# Designing a nanobody against DsrR

The target is DsrR, an intracellular sulfur oxidation protein from Gammaproteobacteria. The site addressed here combines several strands, a neighboring helical surface and adjoining loops. Every structure and binding effect below is a computed prediction, however plausible, and none is measured.

Target sequence: MFKVTPAAAEQVRNAAKQGGTEGMALRLAAQKHADDTYDYRMGFDEASEDDIRITSKGIEIVMAPEYVPLLDNTTLDFVQLDDGDAQFVFINPDDANYTPPAN

Starting nanobody: EVQLAESGGGLVEPGGSLRLSCAASGRIDYSYRMGWGRQAPGKQRELVATITGFGSTNYVDSVKGRFTISRDNAKNTVYLQMNSLKPEDTAVYYCNAADLLSAPPPRESWGQGTQVTVSS

Predicted complex (target, then binder):
């Protein structure tokens, strides 16, 4: 099941307040390529009748059914980079671009 | 940072139509909320129409039913179709781009504006 971390949820709420999209869901989509890399798309949207709806950490998440298997092992996190900037990251062990932490 | 260039403004009679275009210099993806604002003389700029990356739109009451915002992601372009124009629609119209989900705080850009004048 797709999940968000508490940090990601807080930032999604802050972005919705600042951008005037409160009350909208977070839409997720993904494409898996032949080399097992993934492209992710996210944005605010209104839910439609055909969406799969998931709630994680108080965030309503929507996606078309076709994306559910692609995102089933994926967590959305919000992390601070070394230079002080922060960004959303998709943590997906099935993605060839994913680098697990070193021991 | 995205740079925005508006076009399509002009002088039109009441009841007429105009179509504004906004070309974005950088890639606008699904995290961007695009919009059109306007500023009439002596008034504050107000967003009148917005569209999310997946196509959900919002309008202020004064333009609802008359204005339609759309986006063409392949062309990095946003449009405002303005129908049934009224003299109170006279303003400088600005394209707006807000990247809501890439980094905090949301990064917002405005274009230089295009004049729309509705008068007899």
């Amino acid at each position: 099941m797709f999940k968000v971390t508490p940090a990601a949820a807080e930032q999604v709420r802050n972005a919705a307040k600042q951008g005037g999209t409160e009350g909208m869901a977070l839409r997720l989509a993904a494409q898996k390529h032949a080399d097992d890399t993934y492209d992710y798309r996210m944005g605010f949207d209104e839910a439609s009748e055909d969406d799969i709806r998931i709630t994680s950490k108080g965030i309503e998440i929507v996606m078309a059914p076709e994306y559910v298997p692609l995102l089933d092992n994926t967590t959305l996190d919000f992390v601070q980079l070394d230079d002080g900037d922060a960004q959303f990251v998709f943590i997906n062990p099935d993605d060839a671009n994913y680098t697990p932490p070193a021991n | 940072e995205v740079q925005l260039a508006e076009s399509g403004g002009g002088l039109v009679e009441p009841g007429g139509s105009l179509r504004l275009s906004c070309a974005a210099s950088g890639r606008i993806d699904y995290s961007y909320r695009m919009g059109w604002g306007r500023q009439a003389p002596g008034k504050q700029r107000e967003l009148v129409a917005t569209i999310t990356g997946f196509g959900s739109t919002n309008y202020v009451d004064s333009v609802k039913g008359r204005f339609t915002i759309s986006r063409d992601n392949a062309k990095n372009t946003v449009y405002l179709q303005m129908n049934s124009l009224k003299p109170e629609d006279t303003a400088v119209y600005y394209c707006n781009a807000a990247d809501l989900l890439s980094a905090p705080p949301p990064r917002e850009s405005w274009g230089q504006g295009t004049q729309v004048t509705v008068s007899s």

Residues are numbered sequentially along each chain, with no antibody scheme. In the starting model, the binder's CDR1 loop pairs the backbone of S31 with that of target M42. CDR2 lies along target R41 to E46, while CDR3 reaches target F44, F78, F88 and the helical surface.

## S56T and L100Q

Q: Is S56T with L100Q a predicted gain, loss or neutral change for binding?

A: A gain. In CDR2, T56 keeps serine's hydrogen bond to target D45 and rests against E46 instead of bonding to its backbone. In CDR3, Q100 retains target F44 but gives up G19. Elsewhere, binder T52 gains a hydrogen bond to target D45, while binder Y30 and R33 lose theirs. The edits share the credit, and both carry forward.

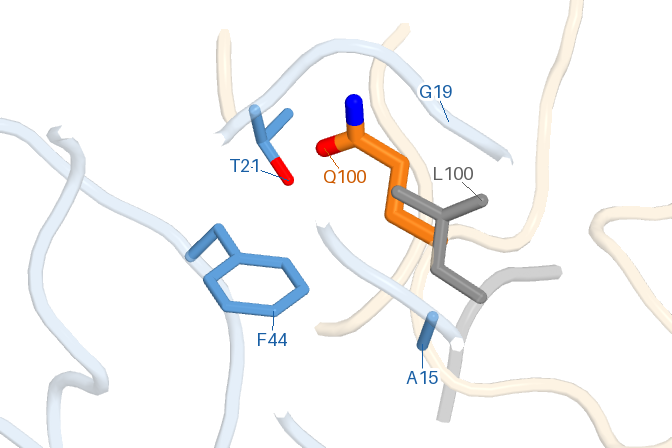
L100Q near target G19 and F44, with the old side chain gray, the new one orange and target residues blue. Only one of the repeated predictions is pictured each time, with dashes for its possible hydrogen bonds; the text follows the consensus of the predictions, so the two can differ.

## T56S

Q: Compared with the best design so far, does T56S improve predicted binding?

A: No, it declines. Serine still bonds to target D45 but loses the contact with E46. Threonine's extra methyl group probably supplies a closer fit, and T56 stays.

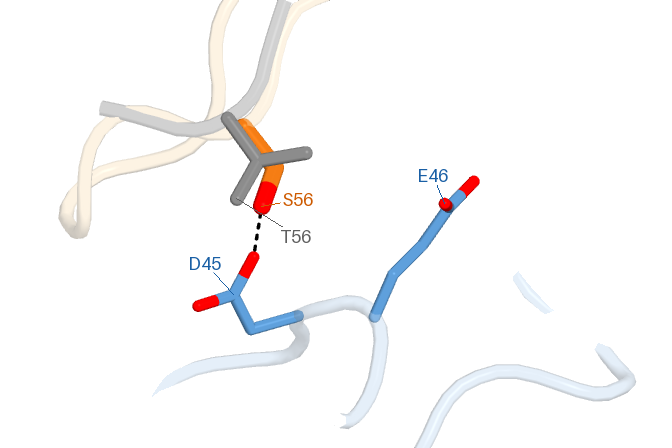
T56S beside target D45 and E46.

## N58K and P105G

Q: Would you expect N58K with P105G to help the binder engage DsrR?

A: Yes, it should help. N58 in CDR2 only grazes target E46, whereas the longer, positive lysine forms a salt bridge with it. G105 in CDR3 loosens proline's contact with target Q18, and binder P106 gains target A15. The charge pair is a plausible cause, though it is not isolated. Both edits are kept.

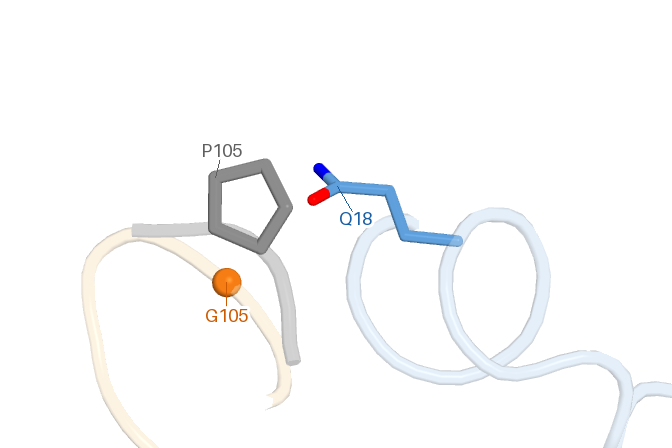
P105G beside target Q18.

## T56K

Q: Does T56K count as a gain, a loss or neutral in modelled binding?

A: A large loss. Lysine forms a salt bridge with target E46 but drops threonine's hydrogen bond to D45. Binder K58 loses its own bridge, and binder T52 loses its hold on target D45. The added charge seems to displace a better arrangement, so T56 remains.

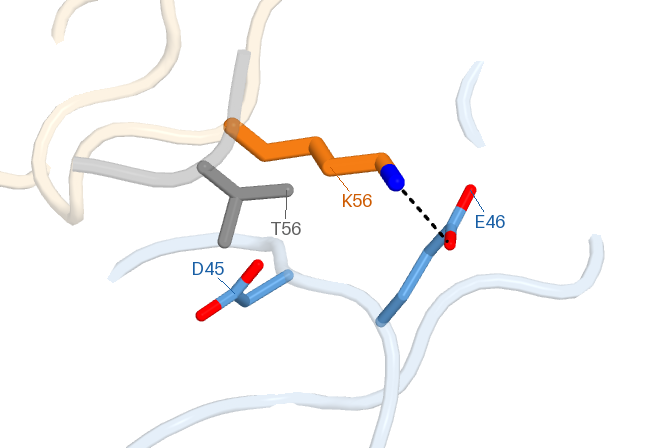
T56K with target D45 and E46.

## F54L and L101R

Q: Is the F54L and L101R mutant predicted to outdo the best design so far?

A: No, it fares far worse, with no reliable bound position. Binder F54 had covered target R27, R41, M42, G43 and D45, and binder L101 had nestled among target L26, M42, F44 and F88. Removing a broad ring or putting charge into a greasy patch could each be responsible. Neither edit is kept.

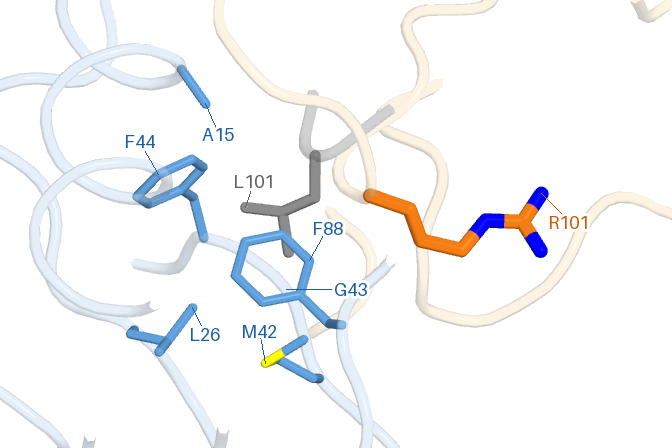
L101R overlaid on the earlier pose, with target L26, M42, F44 and F88.

## F54D and K58R

Q: Should F54D with K58R help engagement?

A: No, it should hinder it severely, and the pair is dropped. The binder's placement becomes uncertain. Arginine could in principle preserve the bridge to target E46, so suspicion falls on aspartate, which removes the ring and brings negative charge near target D45.

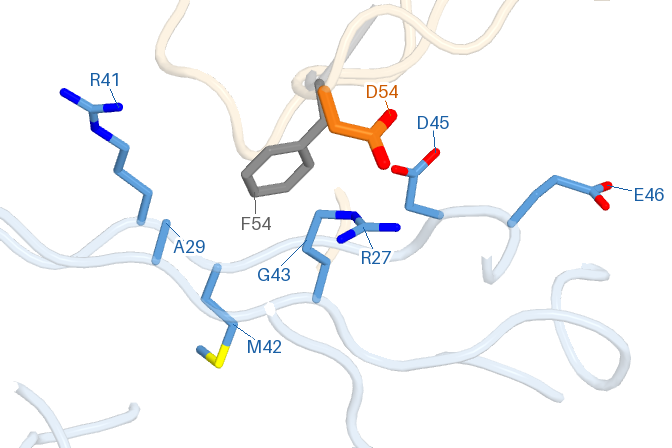
F54D overlaid on the earlier pose, with target R27, R41 and D45.

## T52V and L101K

Q: Gain, loss or neutral: what is predicted for T52V with L101K?

A: A large loss. V52 touches target M24, F44 and D45 but lacks the hydroxyl that bonded to D45. K101 abandons leucine's hydrophobic contacts and only brushes target F78 and F88. New hydrogen bonds elsewhere apparently cannot compensate, and both edits are discarded.

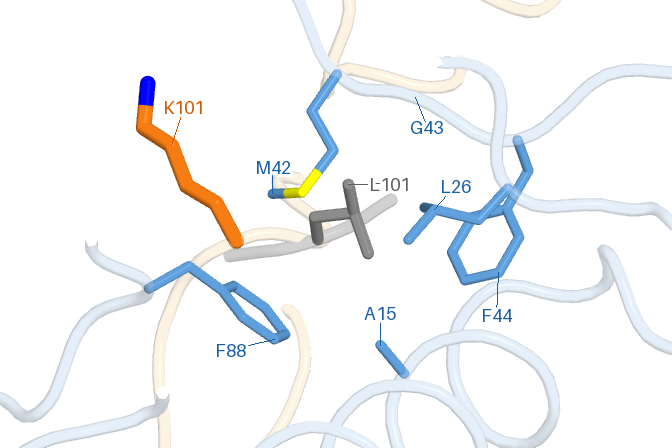
L101K near target L26, M42, F44 and F88.

## T56I

Q: Does T56I improve computed binding over the best design so far?

A: No, it falls sharply, leaving no dependable pose. Isoleucine is branched like threonine but larger, and its side chain cannot hydrogen bond to target D45. That suggests the hydroxyl matters, and T56 is retained.

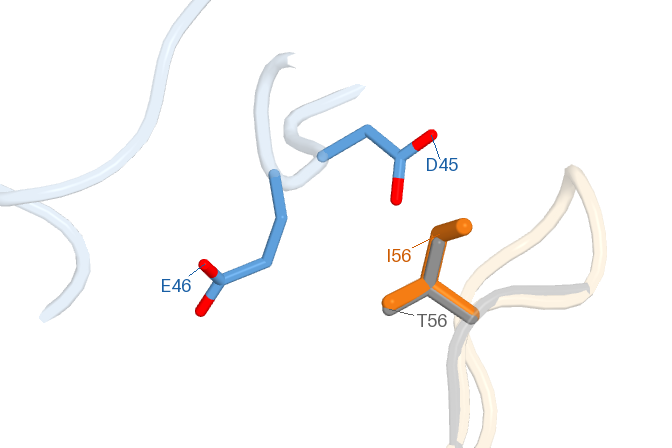
T56I overlaid on the earlier pose, with target D45 and E46.

## Y30Q and F54Q

Q: Would you expect Y30Q with F54Q to aid binding?

A: No, it should hurt badly. Both binder rings had lain against target R41, and the mutant cannot be placed with confidence. Flexible glutamines may be poor substitutes for flat surfaces beside an arginine. Both rings stay.

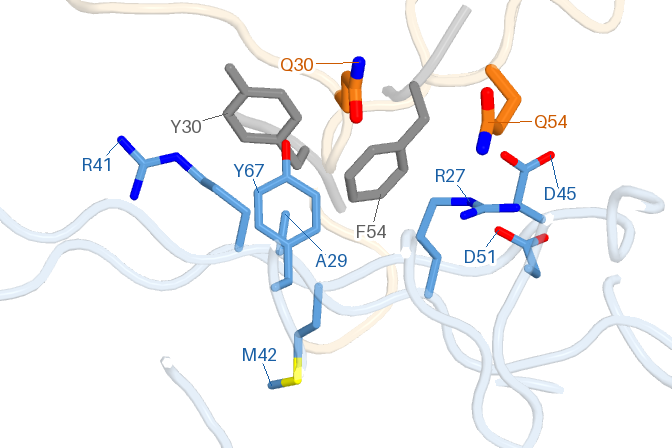
F54Q and Y30Q near target R27, R41, M42 and D45.

## Y30V and L101I

Q: Is Y30V with L101I a modelled gain, a loss or neither?

A: A large loss, so neither edit survives. No trustworthy pose shows what becomes of the contacts with target R41 or the patch around F44. Both replacements branch close to the backbone and may fit awkwardly, but their effects cannot be separated.

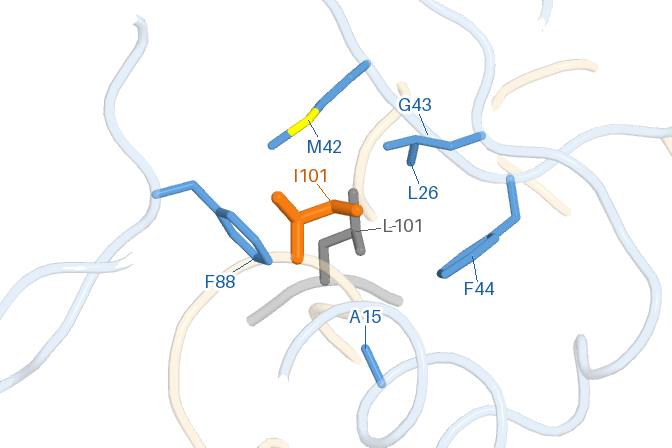
L101I among target L26, M42, F44 and F88.

## A98V and A103P

Q: Against the best design so far, do A98V and A103P improve predicted binding?

A: Yes, it improves. In CDR3, P103 keeps alanine's contact with target F78 and adds A86, although binder L101 loses target L26. Proline offers more nonpolar surface and may stiffen the loop. Binder position 98 has no lasting target contact before or after, so any contribution is probably indirect. Both edits carry forward.

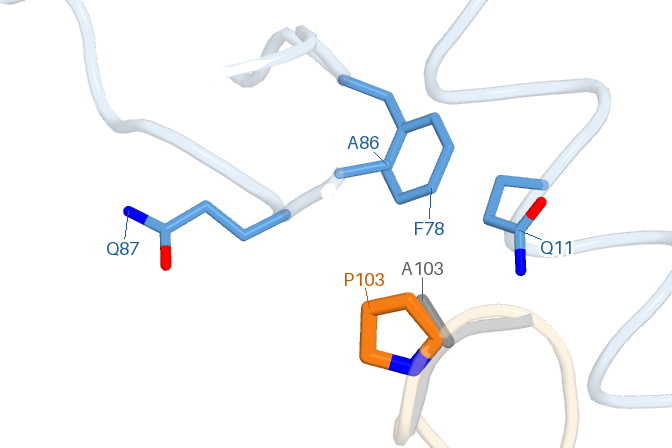
A103P beside target F78 and A86.

## T52K and F54M

Q: Are T52K and F54M likely to help the binder engage?

A: No, they should hinder it greatly, and both are rejected. The model finds no convincing complex. A long lysine replaces the short hydrogen bond partner of target D45, while methionine probably cannot reproduce the ring's broad coverage around target R41.

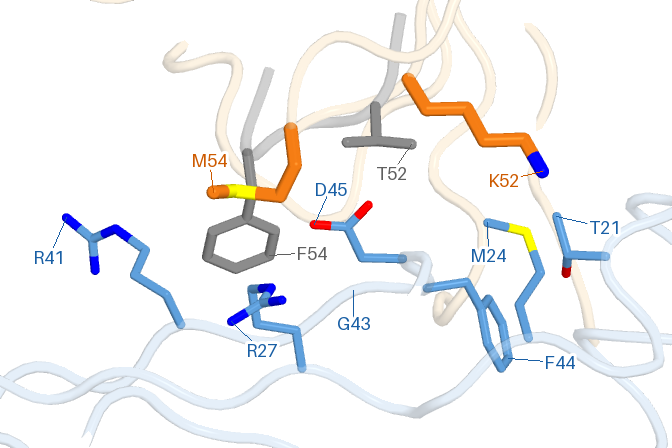
F54M and T52K near target R27, R41, F44 and D45.

## Y30F and T52D

Q: Would you label Y30F with T52D a predicted gain, loss or neutral change?

A: A large loss, with the binding position unresolved. Y30F preserves the ring that met target R41. T52D puts a carboxylate where threonine bonded to target D45, making charge repulsion the likelier explanation. Neither is adopted.

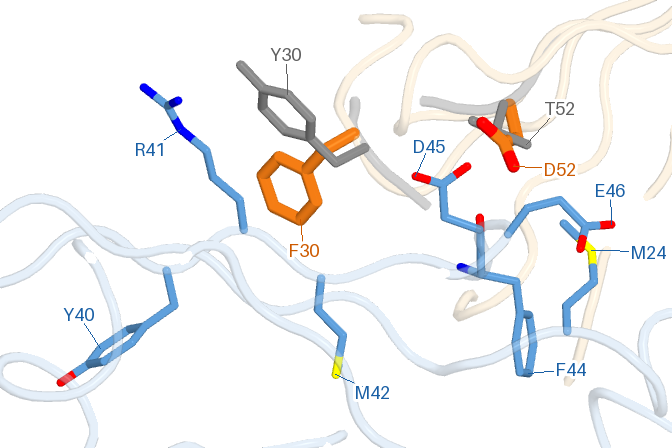
Y30F and T52D overlaid on the earlier pose, with target R41, D45 and E46.

## Y30S and G105R

Q: Is the Y30S and G105R mutant computed to bind better than the best design so far?

A: No, it is about on a par, so the design stays unchanged. S30 still contacts target R41, and R105 skims target Q18 much as glycine does. In this pairing, at least, binder position 30 needs no ring.

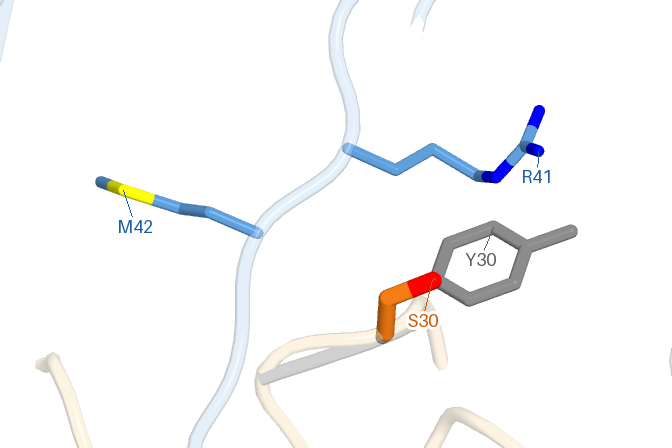
Y30S beside target R41 and M42.

## T56F

Q: Would you expect T56F to help?

A: No, it should weaken engagement greatly and is set aside. The ring reaches target M24 and still meets E46, but binder positions 52 and 56 lose their hydrogen bonds to target D45. Binder K58 also loses its salt bridge. Added hydrophobic contact appears a poor trade for this polar network.

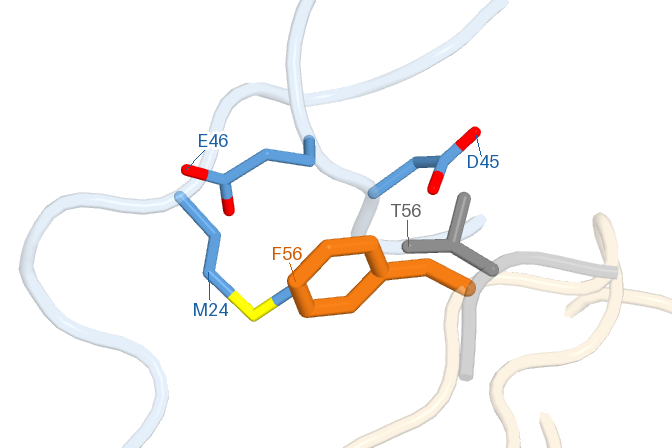
T56F with target M24, D45 and E46.

## R33Y and L101M

Q: Do R33Y and L101M give a predicted gain, a loss or no change?

A: A large loss, and both are dropped. Neither residue at binder position 33 holds a steady target contact. M101 keeps target M42, F44 and F88 and adds L26. The contacts do not explain this result.

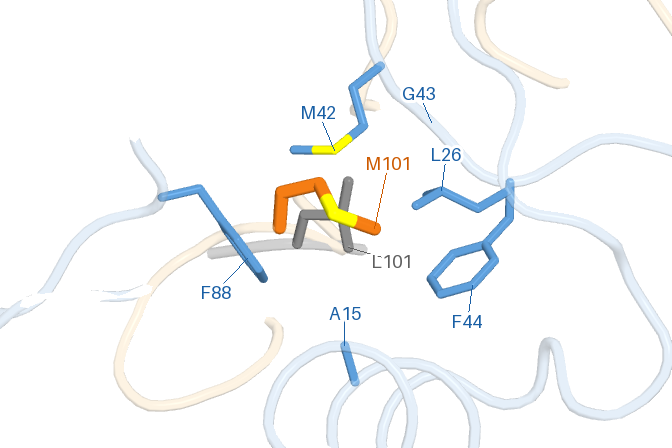
L101M among target L26, M42, F44 and F88.

## L101I and P104I

Q: Does L101I with P104I improve on the modelled binding of the best design so far?

A: No, it declines steeply. I101 retains leucine's partners and adds target G43, but I104 loses proline's backbone hydrogen bond to target Q11. Binder P103 takes up that bond while leaving target A86, suggesting a shifted loop. Either edit could be responsible, and neither stays.

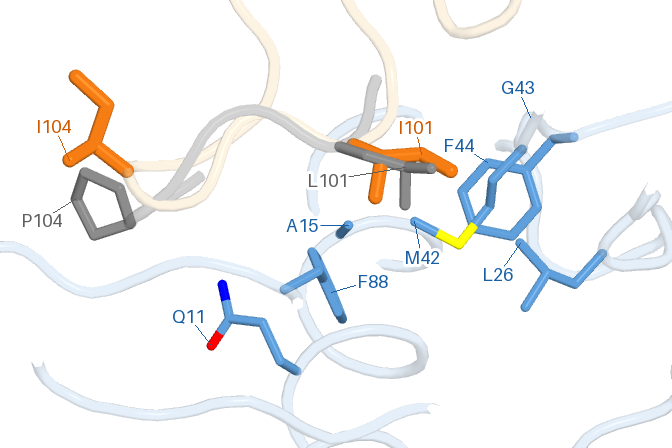
L101I and P104I near target Q11, M42, F44 and F88.

## R33I

Q: Should R33I help the binder engage its target?

A: Yes, it should help, and it is kept. This CDR1 arginine has no persistent target partner in the best design so far, whereas isoleucine settles against target M24. A compact hydrophobic side chain plausibly suits that methionine better than a long, charged one.

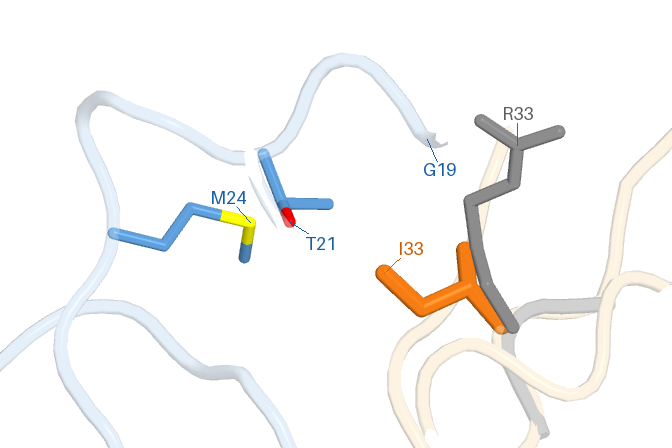
R33I near target G19, T21 and M24.

## Q100L and G105P

Q: Is Q100L with G105P a computed gain, loss or neutral change?

A: A large loss. Both edits restore starting residues. L100 adds target G19 to T21 and F44, and P105 only grazes target Q18. Meanwhile, binder I33 leaves target M24, binder P103 leaves target F78, and binder P104 loses its hydrogen bond to target Q11. The newer contacts may depend on the loop shape that Q100 and G105 allow, and those two remain.

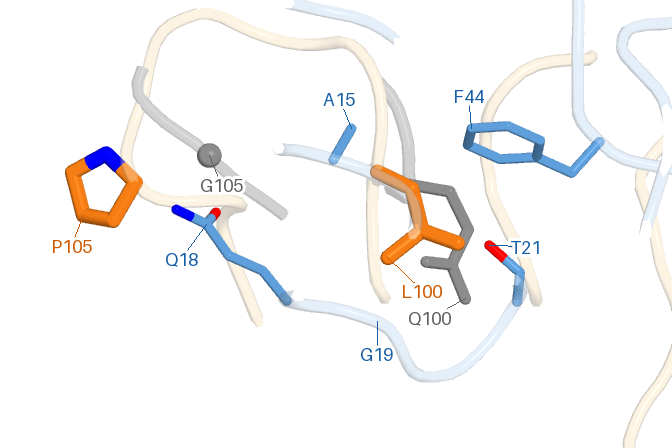
Q100L and G105P near target Q18, G19, T21 and F44.

## The resulting design

The best design overall carries R33I, S56T, N58K, A98V, L100Q, A103P and P105G. It is predicted to be a far better binder than the start, with a confidently modelled interface.

Final nanobody: EVQLAESGGGLVEPGGSLRLSCAASGRIDYSYIMGWGRQAPGKQRELVATITGFGTTKYVDSVKGRFTISRDNAKNTVYLQMNSLKPEDTAVYYCNAVDQLSPPGPRESWGQGTQVTVSS

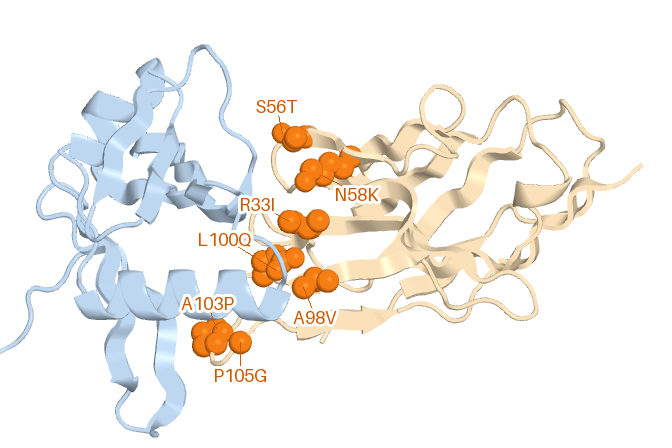
The final complex, with the target pale blue, the binder pale orange and side chains that differ from the start as orange spheres.

## What DsrR wants from a binder

At target D45 and E46, the predictions favor threonines at binder positions 52 and 56 for hydrogen bonding, with K58 supplying a salt bridge. Position 56 is the clearest case: serine is worse, and lysine, isoleucine and phenylalanine are far worse.

Along the strands, they favor keeping the binder's S31 backbone pairing, its aromatic F54 beside target R27 and R41, and its L101 against target M42, F44 and F88. Every mutant that replaces T52, F54 or L101 fares far worse, although each carries a second edit.

Around that core, the models favor a hydrophobic I33 against target M24 and a CDR3 with Q100, P103, P104 and G105. They argue against charge in the hydrophobic patch, acids beside target D45, and new contacts that cost the binder its existing hydrogen bonds.